The surface that this minibinder covers on the bacterial glycine cleavage system H protein spans strands, loops and a helical stretch. It is rich in acidic side chains, with an exposed phenylalanine among them. The binder, 94 residues long, meets it with its first two helices.

Target sequence: MEYEGYVFPDDLKYEKNHFWAKMEGDLVVTGATEFISKQAGEITFVDLPEEGDDASQGKPYGSIESGKWVGRIYAVVSGEIVEVNSLLEDEPEKMNESPYGEAWICKIRPSNLEEEMKALMDPNDAFKDFIKEEIRKIEEQKK

Starting binder: NRAGRITRDEYTRLQRSTHYWKKRVKSPEEKAQASELEAALRNYRKSQRRNGGPADPEVRRDLKEILEYALAREDLPGELRRLFEALLAKVLAQ

In silico complex, binder last:
């Protein structure tokens, strides 16, 4: 799906802080959407979540930094973080270049998969309305 | 034993400072040194977390050697030098 100049792959699910989720076997892979990277500009540092820690859906567990912006990384589902993408420590700009591919953030072994996946958004017409409102909020903050 | 342990905040500060230093240096040798330090720091943090205590001896030794090599540089930025000296003191106290 493409909306307002942003790409949102159809095979992903999304949460309100602009992170995506994808099933990979029994694990949930997560990363930032291009809505984040296009607002942030060139990303210069990523404070990654840590392997072995627990994630809680909707709670922050890392951060993303650019020259003009600092934001939090939010967990898409609850569970144990089993793998993190150390490429983002070496090449944080991959989040600008390949947000849905090479720049995945971590993989989570979910603890409440069925219920929490229902809380995520599919890239449908309701999601377009959500993105439209998010754009409106950003434009108002600039005023 | 808490000697030699680094917190998440200390780890992030060290990685952030090392990464920005890597971006500023020009030579391939300096960039490789910064990358080796990033990897050694990551392994040290992971080993301490996995063990719930001191890092594995080989992991500790690797970080110690890389810090000593980095601290031998005369052109190391002052803020980074202070961070590496503090870290080396923690590593030696382990």
């Amino acid at each position: 799906m493409e909306y307002e100049g942003y790409v949102f792959p159809d095979d992903l699910k999304y949460e309100k802080n602009h992170f995506w989720a994808k099933m990979e076997g029994d694990l949930v892979v997560t990363g930032a959407t291009e809505f984040i990277s296009k607002q942030a500009g060139e990303i210069t540092f990523v404070d990654l979540p840590e392997e072995g820690d627990d994630a809680s859906q909707g709670k922050p567990y890392g951060s993303i930094e650019s020259g003009k912006w600092v934001g939090r990384i939010y967990a898409v589902v609850s569970g144990e973080i089993v793998e993190v993408n150390s490429l983002l420590e070496d090449e944080p700009e991959k989040m600008n270049e390949s947000p849905y591919g090479e720049a995945w953030i971590c993989k989570i072994r979910p603890s409440n998969l069925e219920e929490e996946m229902k809380a995520l958004m599919d890239p449908n017409d309701a999601f377009k309305d959500f993105i439209k409102e998010e754009i409106r909020k950003i434009e108002e903050q600039k005023k | 034993n808490r000697a030699g342990r680094i917190t998440r905040d200390e780890y992030t500060r060290l990685q952030r400072s090392t990464h920005y230093w890597k971006k500023r240096v020009k030579s391939p040798e300096e960039k490789a040194q910064a990358s080796e330090l990033e990897a050694a720091l990551r392994n040290y943090r992971k080993s301490q977390r996995r063990n719930g205590g001191p890092a594995d001896p080989e992991v500790r030794r690797d970080l110690k050697e890389i810090l000593e090599y980095a601290l031998a540089r005369e052109d190391l930025p002052g803020e980074l030098r202070r961070l590496f000296e503090a870290l080396l003191a923690k590593v030696l106290a382990q």

All structures and binding effects described here are computed, and only experiments could confirm them. Each step mutates the working design, the best so far, and is compared with it. Mutations are always in the binder, and target residues are identified as such.

Step 1 combines Y11R and A32E. Y11 on helix 1 hydrogen-bonds to target E89, while A32 on helix 2 has no lasting contact. The modelled interface deteriorates, and the starting design stays. R11 forms salt bridges with target D47, E50 and E89, but binder Y20 loses target T44 and E65, and binder E38 now lies near target E89. Those changes may outweigh the new bridges, as might the extra negative charge of E32.

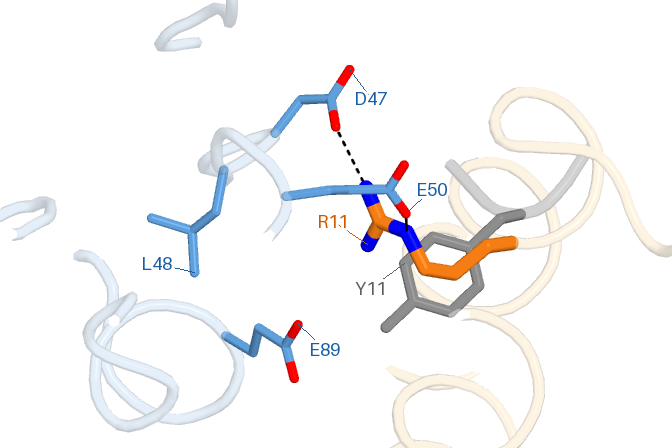
Y11R beside target D47, L48, E50 and E89, with the old side chain gray, the new one orange and target residues blue. These views use one predicted model apiece and draw its polar contacts as dashes; the description keeps to bonds found in a majority of the models.

Step 2 pairs Y11R with E38L. Y11 again starts from its bond to target E89, and E38 on helix 2 sits close to the like-charged target D90. The modelled interface improves, and both mutations enter the working design. R11 bridges target D47 and E50 and hydrogen-bonds to the target L48 backbone, while L38 only grazes target E89 and D90. Binder S35 also gains a bond to target D90. Adding a positive charge while removing a repulsive one probably suits this acidic surface, though neither mutation is tested alone.

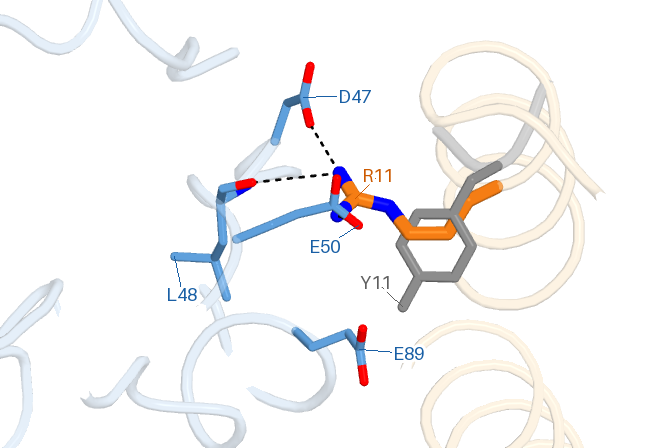
Y11R with target D47, L48, E50 and E89.

In step 3 the mutations are R11H, H19Y, Y20Q and R49N. R11 holds target D47 and E50, H19 touches target T44 and P92, Y20 bonds to target T44, and R49 on helix 2 engages target E50, E51 and D53. This time the modelled interface deteriorates, so the set is dropped. H11 bonds to target E89 and Y19 to target E93, but Q20 loses contact and N49 merely brushes target E50. Giving up the arginines' salt bridges is a plausible cost.

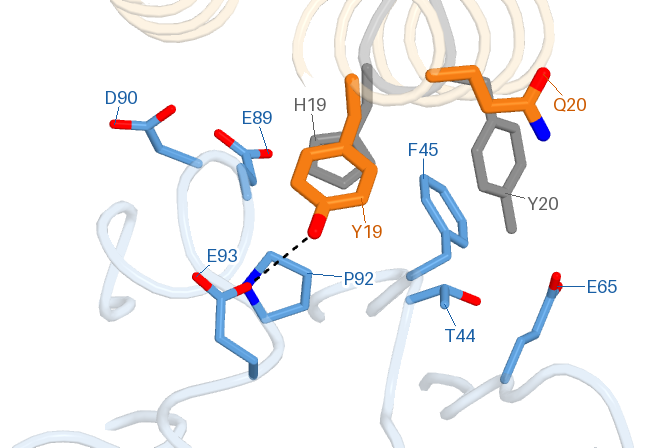
H19Y and Y20Q near target T44, F45, E65, D90 and P92.

Step 4 introduces T12I and K22Q on helix 1. T12 rests against target F45 and D47 and hydrogen-bonds to the latter, while K22 forms a salt bridge with target D90. The modelled interface deteriorates sharply, and neither is kept. I12 retains the packing but has no hydroxyl to offer, and Q22 scarcely reaches target D90. Either lost polar interaction could be responsible.

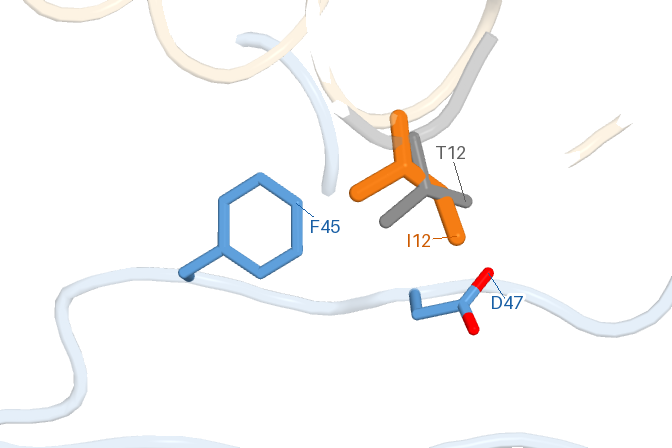
T12I against target F45 and D47.

Step 5 tests R11M and R49K, replacing the arginines that flank target E50 and bridge to target D47 and D53, respectively. A large deterioration of the modelled interface follows, and both arginines stay. K49 preserves the polar contacts of R49, but the uncharged M11 leaves the target altogether, making position 11 the likelier source of the loss.

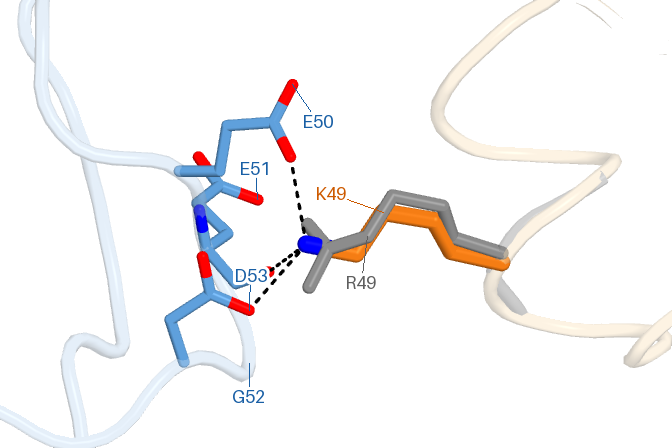
R49K with target E50, E51, G52 and D53.

Step 6 makes R8S, R16N, H19Y and R49N together. On helix 1, R8 bridges target D47 and bonds to the backbone of target L48 and Y61, while R16 lies on target F45 and bridges target E65. H19 touches target T44 and P92, and R49 reaches target D53. The modelled interface deteriorates severely, and the variant is discarded. No reliable binding pose emerges, perhaps because so much positive charge disappears at once.

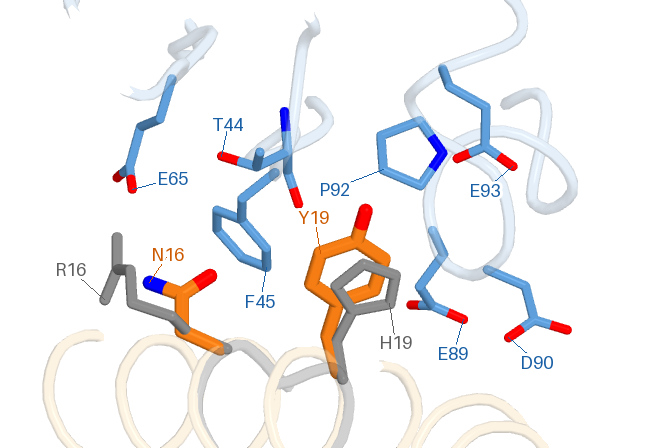
H19Y and R16N, overlaid on the earlier design's pose, near target T44, F45, E65 and P92.

Step 7 applies R8K and R16I to the arginines that pair with target D47 and E65. Here the modelled interface deteriorates markedly, leaving the working design unchanged. K8 only leans on target E50, and I16 keeps target F45 but loses the salt bridge. Lysine preserves charge, yet it apparently cannot reproduce the way arginine's broad guanidinium group bonds to a carboxylate and backbone together.

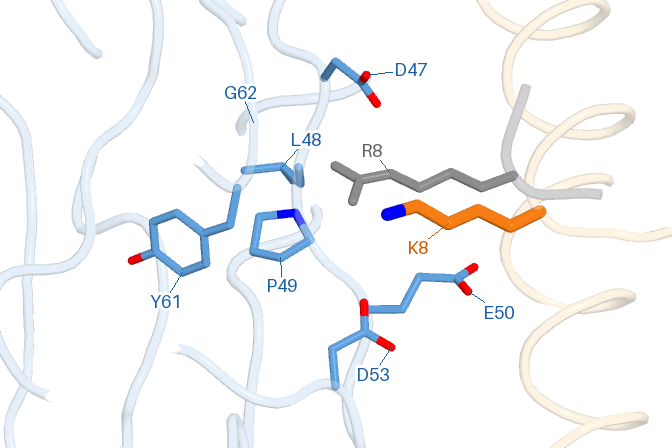
R8K among target D47, L48, E50 and Y61.

Step 8 brings R11Q and Y20Q, altering the partner of target D47, L48 and E50 and the partner of target T44. The modelled interface again deteriorates greatly, and the pair is rejected. Neither glutamine holds a contact. As with histidine and methionine, a largely neutral side chain at position 11 seems a poor match for the neighbouring carboxylates.

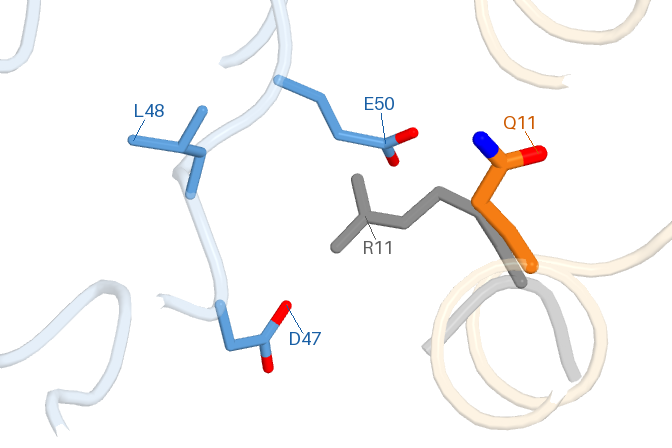
R11Q beside target D47, L48 and E50.

Step 9 consists of R8F and R49H. R8 ties into target D47, L48 and Y61, and R49 into target E50, E51 and D53. The result is a steep deterioration of the modelled interface, so neither is adopted. The variant cannot be placed on the target with confidence, and rings with little or no charge probably substitute badly in this acidic region.

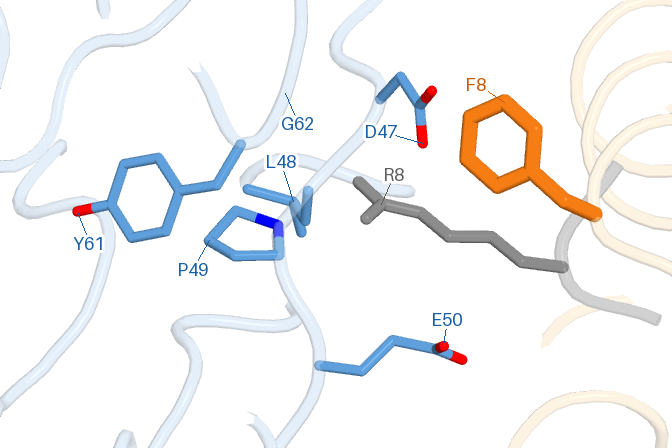
R8F, overlaid on the earlier design's pose, near target D47, L48, E50 and Y61.

Step 10 combines Y20Q, N43D, K46Q and R60A. Y20 bonds to target T44 and K46 on helix 2 bridges target E51, whereas N43 on helix 2 and R60 on helix 3 make no persistent contact. The modelled interface improves, and all four join the working design. Q20, D43 and A60 stay clear of the target, Q46 only skims target E51, and binder R42 gains packing against target E89. These contacts do not explain the gain, but they suggest that Y20 and K46 are dispensable.

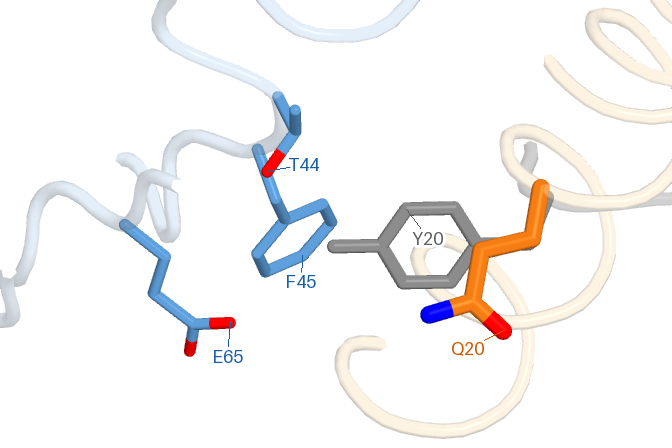
Y20Q near target T44, F45 and E65.

Step 11 makes Q15L and L41I. Q15 on helix 1 lies against target F45, and L41 on helix 2 is out of contact. With this pair the modelled interface improves, and both are carried forward. L15 nestles against target F45 and E89, while I41 remains off the interface. Leucine is a natural partner for an exposed aromatic ring and is the likelier contributor, although an indirect effect of I41 is possible.

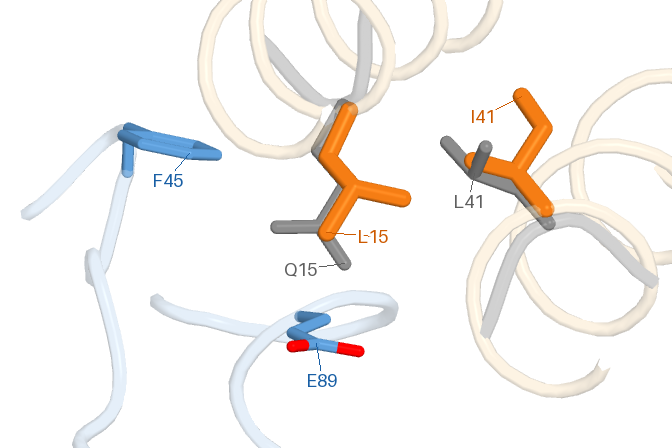
Q15L and L41I, with target F45 and E89.

Step 12 tries L15E and R42L. L15 covers target F45 and E89, while R42 on helix 2 touches target S86 and bridges target E89. The modelled interface deteriorates drastically, and both are set aside. No dependable pose is found. A carboxylate at position 15 would face both a hydrophobic ring and a like charge, which may be the main difficulty.

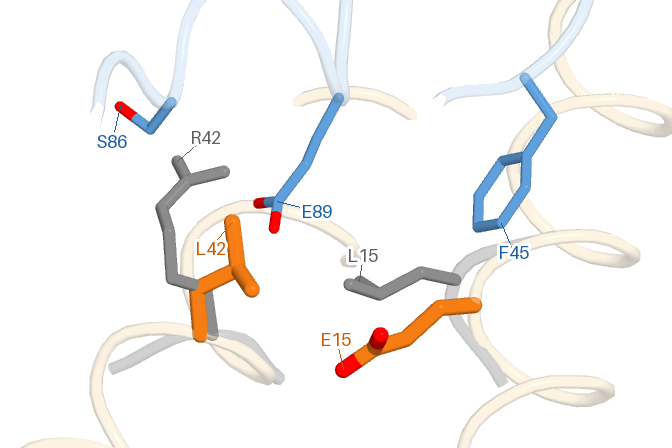
R42L and L15E, overlaid on the earlier design's pose, near target F45, S86 and E89.

In step 13, T12Y and K22N replace the threonine bonded to target D47 and the lysine paired with target D90. The modelled interface deteriorates, and the working design stands. Y12 still touches target F45 and D47 but sends its hydrogen bond to target E65, and N22 loses contact. As in step 4, the original bonds from both positions vanish together, so their shares of the loss cannot be separated.

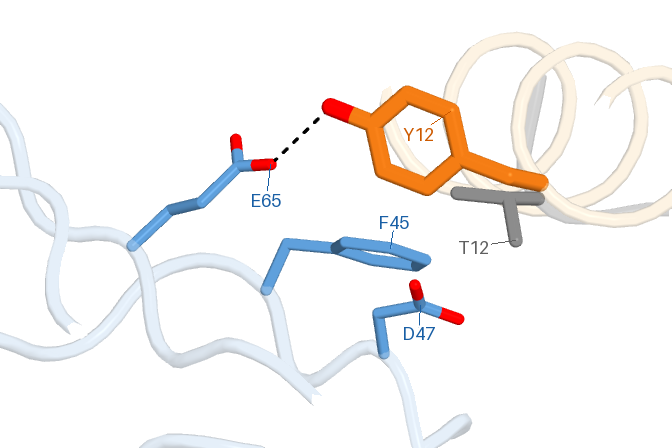
T12Y with target F45, D47 and E65.

Step 14 tests K23Q and R42G. K23 on helix 1 bridges target E42, and binder R42 contacts target S86 and E89. The modelled interface is essentially unchanged, and the mutations are not retained. Both positions lose their contacts, while binder Q46 gains a hydrogen bond to target E51. These salt bridges appear expendable, which points further toward L15E as the problem in step 12.

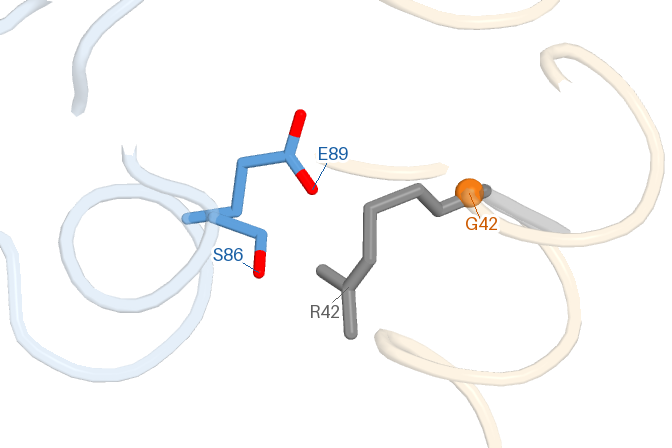
R42G beside target S86 and E89.

Step 15 groups K22Y, L38I, R42I and R49M. K22 and L38 both meet target D90, R42 bridges target E89, and R49 bridges target E50 and D53. The modelled interface deteriorates heavily, and none is kept. The prediction yields no trustworthy pose. Since R42 can be spared in step 14, the charges lost at positions 22 and 49 are more likely causes, though the new side chains may also fit poorly.

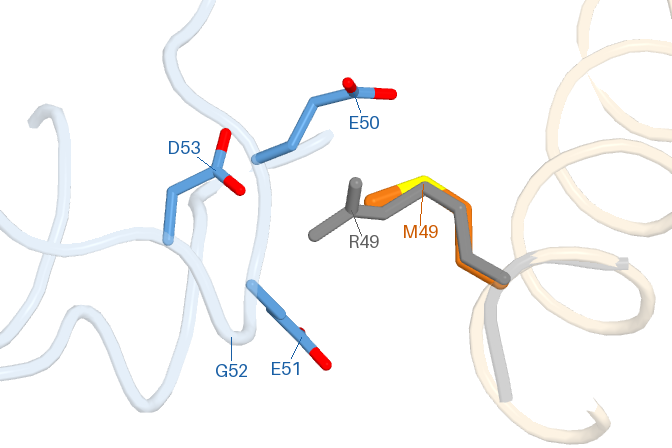
R49M, overlaid on the earlier design's pose, near target E50, E51, G52 and D53.

Step 16 pairs L38N with R49K. L38 rests on target D90, and R49 lies along target E50 while bonding to target E50, E51 and D53. The modelled interface deteriorates, so both original residues remain. N38 hardly reaches target D90, K49 keeps the polar contacts but loses the packing, and binder K23 lets go of target E42. A looser fit at either mutated position could account for this.

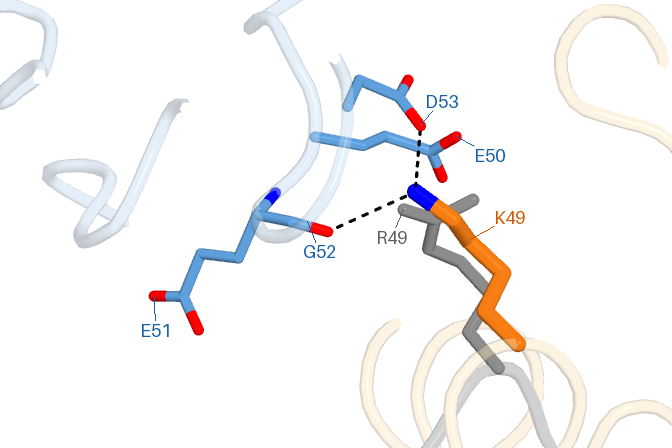
R49K beside target E50, E51, G52 and D53.

The best design overall comes from step 11 and carries Y11R, Q15L, Y20Q, E38L, L41I, N43D, K46Q and R60A. Its modelled interface is greatly improved over the start and is predicted with confidence.

Final binder: NRAGRITRDERTRLLRSTHQWKKRVKSPEEKAQASELLAAIRDYRQSQRRNGGPADPEVARDLKEILEYALAREDLPGELRRLFEALLAKVLAQ

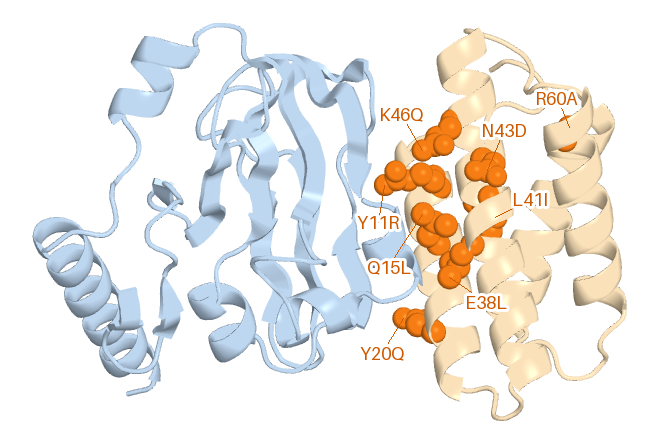
The final complex, with the target pale blue, the binder pale orange and side chains that differ from the start as orange spheres.

For this target, the predictions favor arginines at binder positions 8, 11 and 49, surrounding the target's acidic D47, E50 and D53 and bonding to the nearby backbone. Around target F45 they favor leucine at position 15, a small hydroxyl-bearing threonine at 12, and an arginine at 16 that also reaches target E65. Near target D90, the preferred residues are lysine at 22 and leucine at 38. Because mutations are always tested in groups, each preference is an inference.

Positive charge seems to matter by location, since positions 23, 42 and 46 can give it up without an overall predicted loss. The predictions argue against acidic side chains facing target E89 and D90, against neutral replacements for the central arginines, and against assuming that lysine can stand in for them.